Side-chain changes in a minibinder against a Bet v I/major latex protein domain

The target, a Bet v I/major latex protein domain-containing protein from Lamiales: MVARIWEEMEVKVPASEAWKLYGSLYLAKVVVEALPDRFSKFEVMMNLETGTAGPASYKEKYTVVDDERRVKEAELVEGGFLDLGFTLYRVRGEVIEKEGKKEECIVRGTIEYEVKEEAAANAALVSIEPLRALMQAAADYLTRNYNTNNV

The starting binder, 77 residues long: EEEEYVAEIILEGMSLEDKLFLIVVLPFILSSLPAAIEEAEEEEIEEEEYLAPFLSYLPKAAKKKIKYRKKPPKRKR

Computed backbone of the complex, before any changes:
């Protein structure tokens, strides 16, 4: 059975403005600059203590890129959670127009996954919090930039 | 032939917490990679040159990829 968790965030910019960020690689710059501790380059560390847990690598495919609907999606095809008994893991981003409020939008991040019965305890490793952190950084950037240009 | 845009991300040398963070966040960021590659082709700019400013922000492990090209859904402007 496919599990689904998500985060929605209202952003006080038009959907088109939000998609200029979410639908482009410029998102990488915004998020990395806002969350440097999570993306900081790491130096040589005591690898034997830190490098033994969790997956070593993963491959993902980009299954949806739709600028008209403002939806994008990626799905694991090898490694990552698939090494931990998952049979499905995909992440979707959406920018949604609010009806009657053209100067606002909703950004939704969704994680869909499925875990083998024998590995059900590993489902607890899936968290929406990293996506919420990304979405908050992007929302702060968007509202800051849009408000300075709003006349 | 059905080729797909596939990225490979190396997570070695990271704590479990950081690996779990990237496995969530990178799909959300990198799902725009096919569109950027198509844009570079349409503008007749070398893919490496077009992408370099954006990829320089990612951890070294996240930029190592072996990919298959896929025709993404048509973009609307």
């Amino acid at each position: 059975m496919v599990a689904r968790i998500w985060e929605e965030m209202e952003v006080k910019v038009p959907a088109s403005e939000a998609w200029k960020l979410y639908g482009s690689l410029y998102l990488a710059k915004v998020v990395v600059e806002a969350l440097p501790d999570r993306f900081s380059k790491f130096e040589v560390m005591m690898n034997l203590e830190t490098g033994t847990a969790g997956p070593a690598s993963y491959k993902e495919k980009y299954t949806v890129v739709d600028d008209e609907r403002r939806v994008k999606e990626a799905e694991l095809v090898e490694g990552g959670f698939l090494d931990l008994g998952f049979t499905l893991y995909r992440v979707r981003g959406e920018v949604i127009e609010k009806e009657g409020k053209k100067e606002e939008c909703i950004v939704r991040g969704t994680i869909e996954y499925e875990v083998k019965e024998e590995a059900a305890a590993n489902a607890a490793l899936v968290s929406i919090e990293p996506l919420r952190a990304l979405m908050q950084a992007a929302a702060d950037y968007l509202t800051r930039n849009y408000n300075t240009n709003n006349v | 032939e059905e080729e797909e845009y596939v990225a490979e991300i190396i997570l070695e040398g990271m704590s479990l917490e950081d690996k779990l963070f990237l496995i969530v966040v990178l799909p959300f960021i990198l799902s725009s990679l096919p569109a950027a590659i198509e844009e570079a082709e349409e503008e007749e700019i070398e893919e490496e040159e077009y992408l370099a400013p954006f990829l320089s922000y990612l951890p070294k492990a996240a930029k190592k990829k072996i990919k298959y090209r896929k025709k993404p859904p048509k973009r609307k402007r």

The site combined an exposed strand edge with a largely hydrophobic pocket. The binder's first strand and the loop after it paired with the target backbone from Ala56 to Tyr62. Its first helix lay in the pocket, among target residues such as Phe39, Phe81, Val91, Pro130 and Leu134, and its second helix rested near target Leu25 and Tyr26. Every structure and binding effect described here was computed, not measured.

1. Ile9Phe, Ser15Phe and Ile29Gln together made the starting design much less likely to bind, by the model. No reliable pose emerged, so only the old contacts offer clues. Binder Ile9 had lain against target Tyr58 and Glu60, Ile29 had sat among target Leu27, Ala28, Val31 and Leu134, and Ser15 had no consistent partner. A polar amide in that hydrophobic cluster is a plausible cause, though a bulky ring at position 9 could also have interfered.

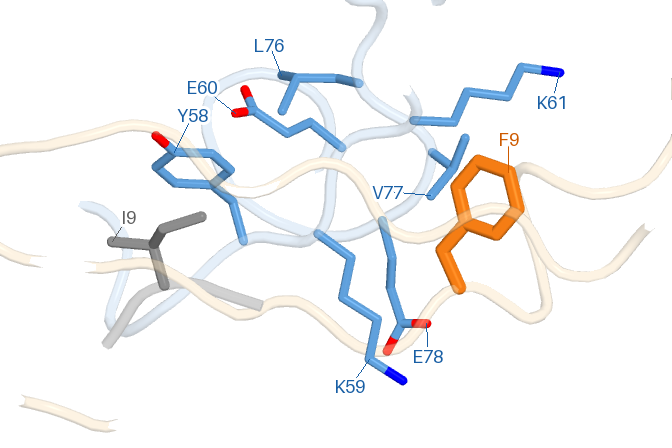
Ile9Phe near target Tyr58 and Glu60, with the variant laid onto the earlier pose and, as in all close-ups, the old side chain gray, the new one orange and target residues blue. The close-ups each come from a single predicted structure, whose polar contacts are dashed; the discussion ignores those that don't recur across predictions.

2. Leu22Lys with Ile29Arg was strongly disfavored by the calculation, which could not place the binder with confidence. Both substitutions put a positive charge where a hydrocarbon had met nonpolar target side chains: Phe39 for binder Leu22, and the cluster around Leu27 and Leu134 for Ile29. Burying a charge without a partner is costly, which probably explains the result, although the two effects cannot be separated.

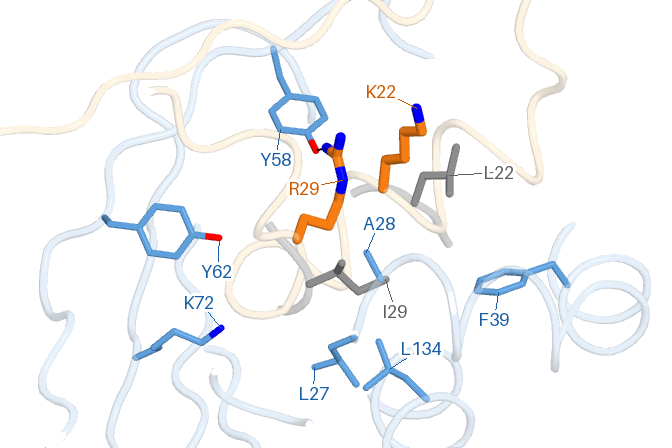
Ile29Arg and Leu22Lys with target residues including Leu27, Ala28, Phe39 and Leu134.

3. The variant carrying Leu51Glu and Leu58Lys came out behind in the prediction. These binder leucines had only grazed target Leu25 and Ala28, respectively, and neither charged replacement found a lasting partner. Binder Tyr57 also lost contact with target Lys29. Such light contacts explain little, but the leucines may have helped hold this part of the binder in shape.

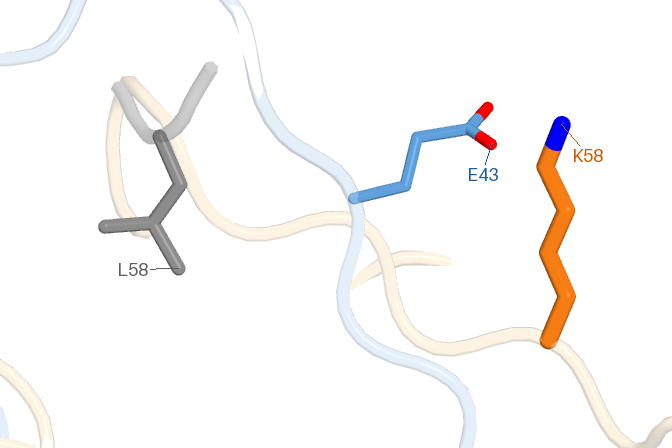
Leu58Lys near target Glu43, with the old binder laid onto the new pose.

4. Shortening three side chains through Glu4Asp, Glu8Asp and Leu30Ala was predicted to be harmful. The aspartates kept the old contacts, a salt bridge to target Lys61 from position 4 and packing against target Lys59 from position 8. Ala30, however, scarcely reached target Tyr62, which the leucine had covered, and binder Ser32 lost its hydrogen bond to target Lys72. Thinner packing may have been responsible, as may aspartate's poor fit to strand geometry.

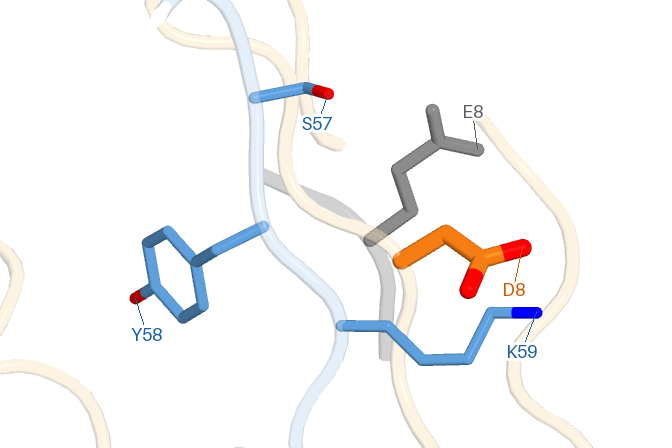
Glu8Asp beside target Ser57, Tyr58 and Lys59.

5. Val24Leu plus Leu30Val gave a poorer predicted binder. Binder Val24 had fitted against target Ile111, Pro130 and Leu131. The longer leucine kept Pro130 but traded the other two for target Phe81, Tyr89 and Val126, while Val30 still touched target Tyr62. The salt bridge from binder Asp18 to target Arg38 disappeared. The extra bulk at 24 may have shifted the helix, though valine at 30 is also a weaker helix former than leucine.

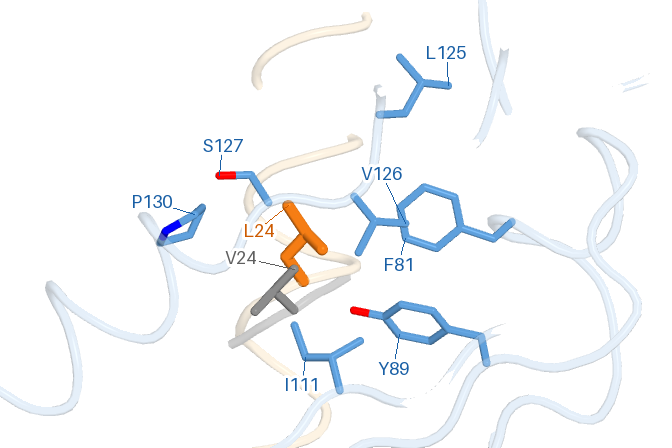
Val24Leu among target Phe81, Tyr89, Ile111, Val126 and Pro130.

6. With Ile9Leu and Ser31Phe, the design fell far behind in the prediction. Leu9 preserved the backbone pairing with target Tyr58 but no longer packed against target Glu60. The small Ser31 had touched target Lys72, whereas the phenylalanine also reached target Trp19 and Gly23. Nearby, binder Phe28 lost target Tyr22 and binder Ile29 lost target Leu27. The new ring seems to have gained its contacts by displacing well-seated neighbors, although the strand substitution may have contributed.

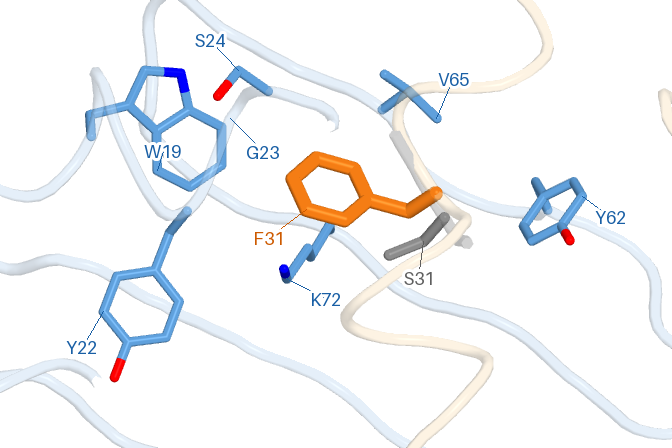
Ser31Phe with target Trp19, Tyr22, Gly23 and Lys72.

7. The calculation heavily disfavored Ala36Val, Phe54Glu and Arg75Met in combination. It produced no trustworthy complex. Previously, binder Ala36 and Phe54 had shared target Leu25, with Phe54 also against target Tyr26, and binder Arg75 had formed a salt bridge with target Asp67. Putting a carboxylate on the hydrophobic patch looks the likeliest problem, but crowding at 36 and the missing charge at 75 remain possible.

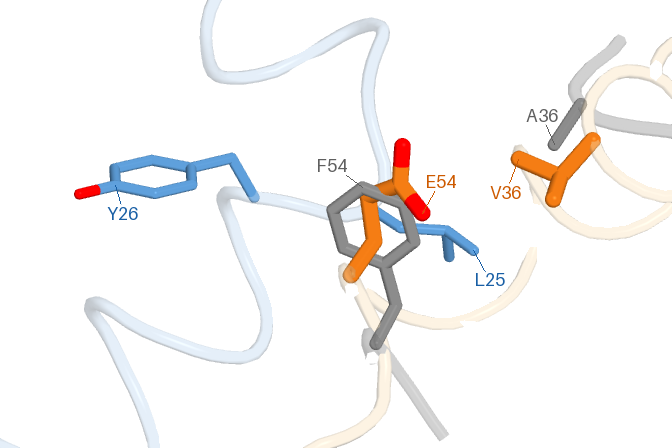
Phe54Glu and Ala36Val next to target Leu25 and Tyr26.

8. Ala7Ser and Met14Phe made the design more likely to bind, by the model, and this variant became the current lead. Ser7 kept alanine's backbone pairing with target Glu60 and its packing on target Tyr62, and added a hydrogen bond to that tyrosine. Phe14 retained methionine's contact with target Phe42 and extended to target Met46. Either the small polar addition or the broader nonpolar surface could account for the gain.

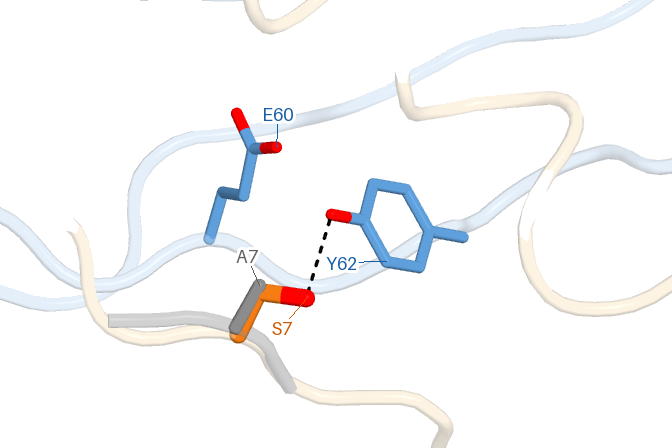
Ala7Ser beside target Glu60 and Tyr62.

9. Lys19Glu together with Leu22Val was a much poorer predicted binder than the current lead. Binder Lys19 had hydrogen-bonded to target Thr52 and to the backbone of target Ala53, Gly54 and Pro55. Glutamate held none of these contacts, while Val22 still met target Phe42 and added Phe39. A lysine can donate hydrogen bonds to backbone carbonyls and a carboxylate cannot, so losing this hold on the target loop was probably the main cost.

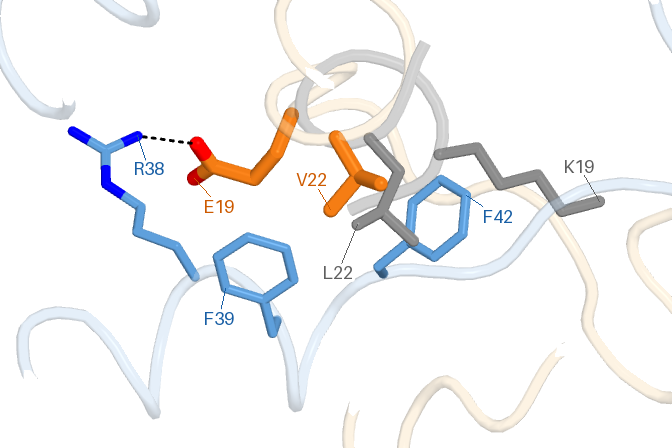
Lys19Glu and Leu22Val with target Arg38, Phe39 and Phe42, the old binder laid onto the new pose.

10. Phe21Tyr, Leu58Val and Lys74Ser were predicted to be harmless but no improvement, and were not carried forward. Tyr21 kept the ring's contacts with target Arg38, Phe42 and Pro130, losing only Phe39. Val58 no longer reached target Ala28, and position 74 remained at the fringe near target Val65. Apparently there was room for a hydroxyl on the ring at 21, and the contact from 58 was dispensable here.

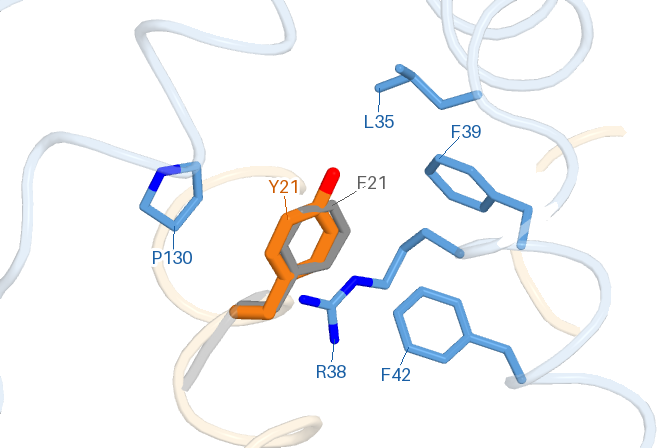
Phe21Tyr among target Arg38, Phe39, Phe42 and Pro130.

11. Glu8Asp, Phe21Ser and Phe28Gly were predicted to be severely harmful. The model found no convincing arrangement for the pair of proteins. Binder Phe28 had been deeply seated among target Tyr22, Leu27, Val91, Gly93, Leu131 and Leu134, and Phe21 had filled the space between target Phe42 and Pro130. Removing both rings would leave large cavities, and glycine would also loosen the helix. That probably mattered more than shortening Glu8 beside target Lys59.

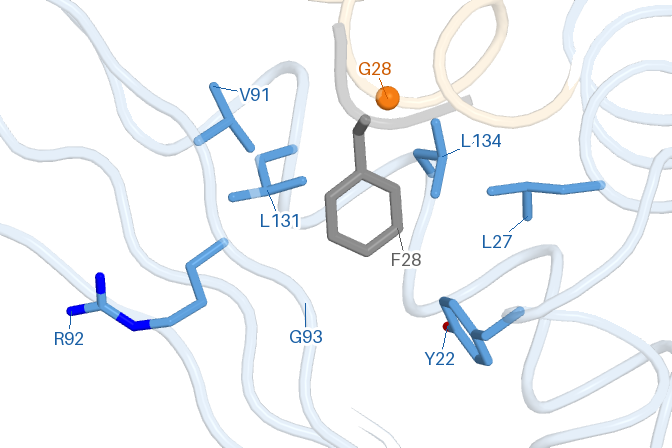
Phe28Gly with target Tyr22, Leu27, Val91, Leu131 and Leu134.

12. Ser7Asp with Ser15Asn came out well behind the current lead in the prediction. Asp7 kept both the backbone pairing and the hydrogen bond to target Tyr62, but brought a negative charge close to target Glu60. Binder Ser15 had only brushed target Met45 and Glu49, and asparagine made no regular contact. Repulsion between the carboxylates is the most natural reading, despite the intact hydrogen bonds.

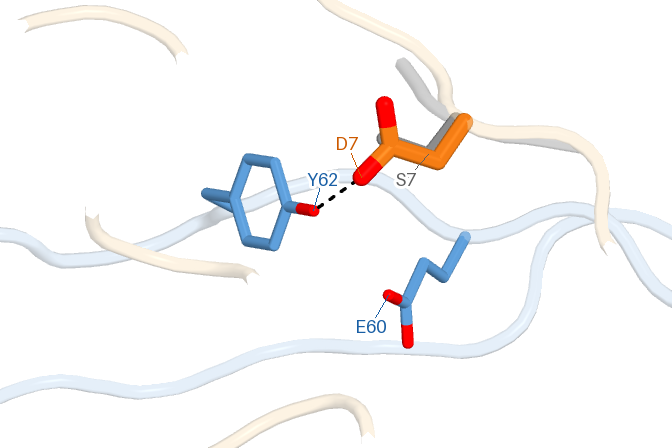
Ser7Asp beside target Glu60 and Tyr62.

13. Combining Leu20Val, Phe21Gln and Pro27Arg left the design far less likely to bind, by the model. There was no dependable pose to inspect. Binder Leu20 had packed against target Phe81 and Leu125, Phe21 against target Phe42 and Pro130, and Pro27 against target Glu60 and Val91. Arginine might seem a good partner for Glu60, but it was probably too large for this enclosed spot. The other two substitutions also removed hydrophobic surface, so the cause is unresolved.

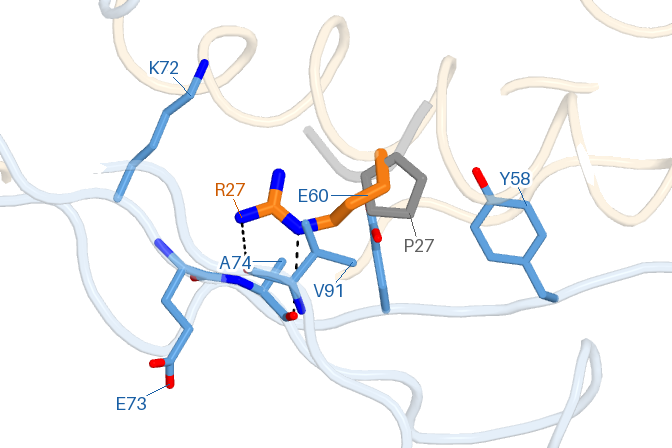
Pro27Arg with target Tyr58, Glu60, Lys72 and Val91.

14. The calculation favored Pro27Ala, Leu33Ile and Ala62Ile, and all three passed into the current lead. Ala27 kept the contact with target Val91 while giving up target Glu60. Ile33 touched target Leu25 as well as Tyr62, which the leucine had already reached. Binder position 62 had no stable target contact before or after. Alanine restores a helical backbone hydrogen bond that proline cannot make, so a steadier helix may have helped, as may the added packing at 33.

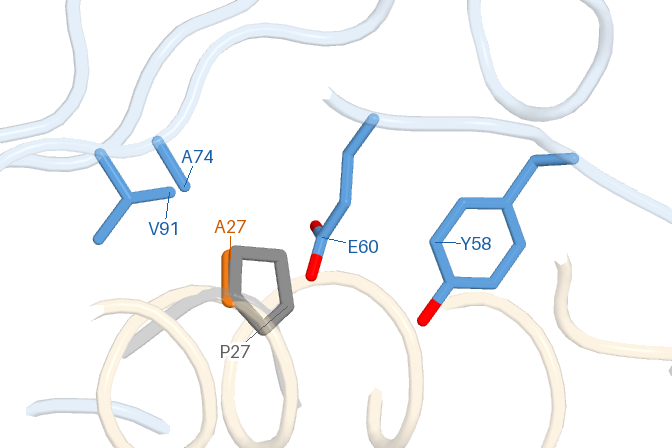
Pro27Ala with target Tyr58, Glu60, Ala74 and Val91.

15. Val24Pro and Ser31Ala came out about level in the prediction, leaving the current lead in place. Pro24 held target Pro130 and Leu131 but lost Ile111, and Ala31 matched serine's contacts with target Lys72 and Glu73. Proline often disrupts a helix, so its acceptance suggests that compact size mattered more at 24. At 31, the hydroxyl seemed unnecessary.

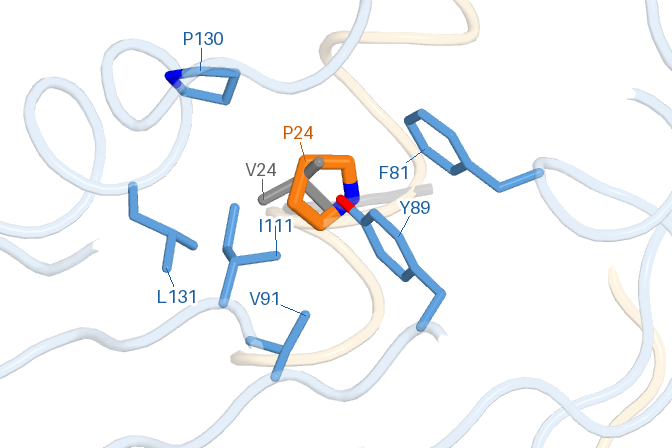
Val24Pro near target Ile111, Pro130 and Leu131.

16. The variant with Glu8Lys and Phe14Tyr was neither favored nor disfavored by the calculation, and was not kept. Lys8 still lay against target Lys59 despite the charge reversal, suggesting that charge mattered little there. Tyr14 retained target Phe42 and added packing and a hydrogen bond to the backbone of target Phe39. Those gains may have been offset by the loss of backbone hydrogen bonds from binder Glu12 and Gly13 to target Ala56 and Thr52.

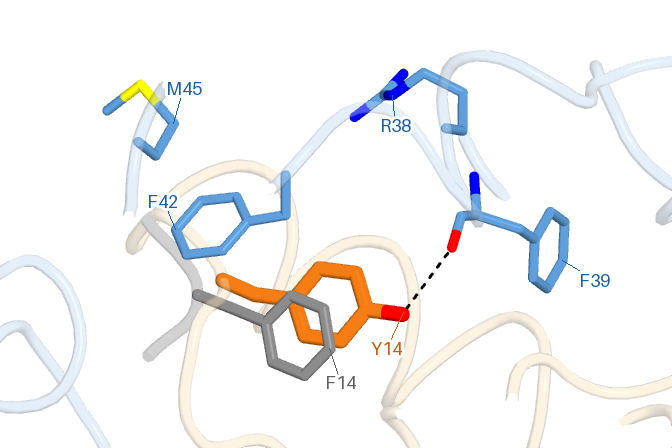
Phe14Tyr with target Arg38, Phe39, Phe42 and Met45.

17. Leu26Ile, Pro34Trp and Phe54Leu yielded a poorer predicted binder. Binder position 26 stayed in only marginal contact with target Tyr58 and Glu60. Trp34, for all its size, kept target Val65 but lost the proline's contact with target Tyr62. Leu54 kept target Leu25 but lost Tyr26. Reduced packing against these two tyrosines could explain the decline, with neither substitution singled out.

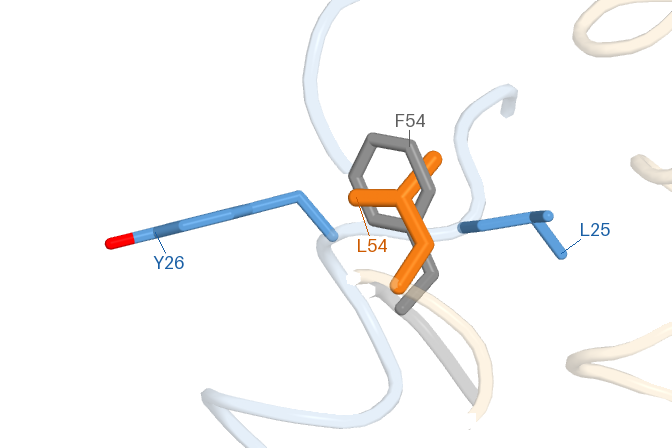
Phe54Leu next to target Leu25 and Tyr26.

18. Phe14Leu with Lys65Arg was predicted to be helpful, and both were carried forward. In the current lead, binder Phe14 had packed only on target Phe42. Leucine reached target Met46 as well, and its backbone hydrogen-bonded to target Thr52. Binder Lys65 had no persistent partner, whereas arginine lay against target Met46 and hydrogen-bonded to its backbone. The two substitutions converged on the same methionine, and either or both may have supplied the gain.

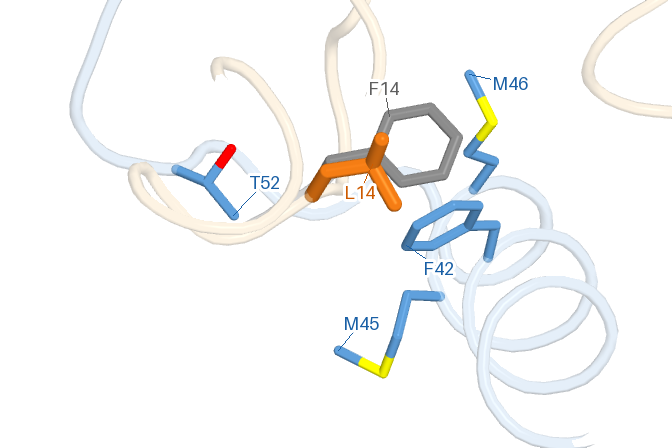
Phe14Leu with target Phe42, Met45, Met46 and Thr52.

That variant was the best overall and a far better predicted binder than the start, from which it differed by Ala7Ser, Met14Leu, Pro27Ala, Leu33Ile, Ala62Ile and Lys65Arg. Its interface was modelled with confidence and included the binder's third helix, where Ile62 now packed against target Phe39, Phe42 and Met46.

The final sequence: EEEEYVSEIILEGLSLEDKLFLIVVLAFILSSIPAAIEEAEEEEIEEEEYLAPFLSYLPKAIKKRIKYRKKPPKRKR

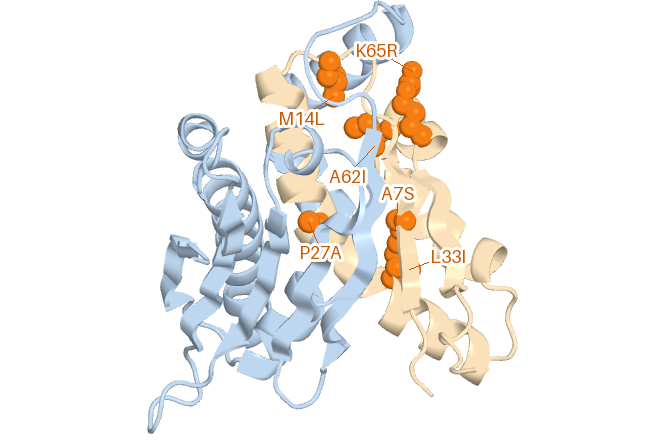
The whole final complex, with the target pale blue, the binder pale orange and side chains that differ from the start as orange spheres.

Since every variant combined substitutions, preferences at single positions are inferences. The predictions favored a binder that paired with the target strand and filled the pocket with a hydrophobic helix. That helix carried an aromatic ring at 21, phenylalanine at 28, aliphatic side chains at 20 and 29, and compact residues at 24, 27 and 31. Around it, they favored serine at 7 beside target Tyr62, isoleucine at 9, lysine at 19 for the target loop's backbone, and leucine at 30. Isoleucine at 33 and phenylalanine at 54 covered target Leu25, while leucine at 14, isoleucine at 62 and arginine at 65 gathered around target Met46.

The calculations disfavored variants with polar or charged residues at binder positions 22, 29 or 54, those without a ring at 21 or 28, and those with extra bulk at 24, 27 or 31. They also argued against an acid at 7, next to target Glu60, or at 19, facing the loop carbonyls.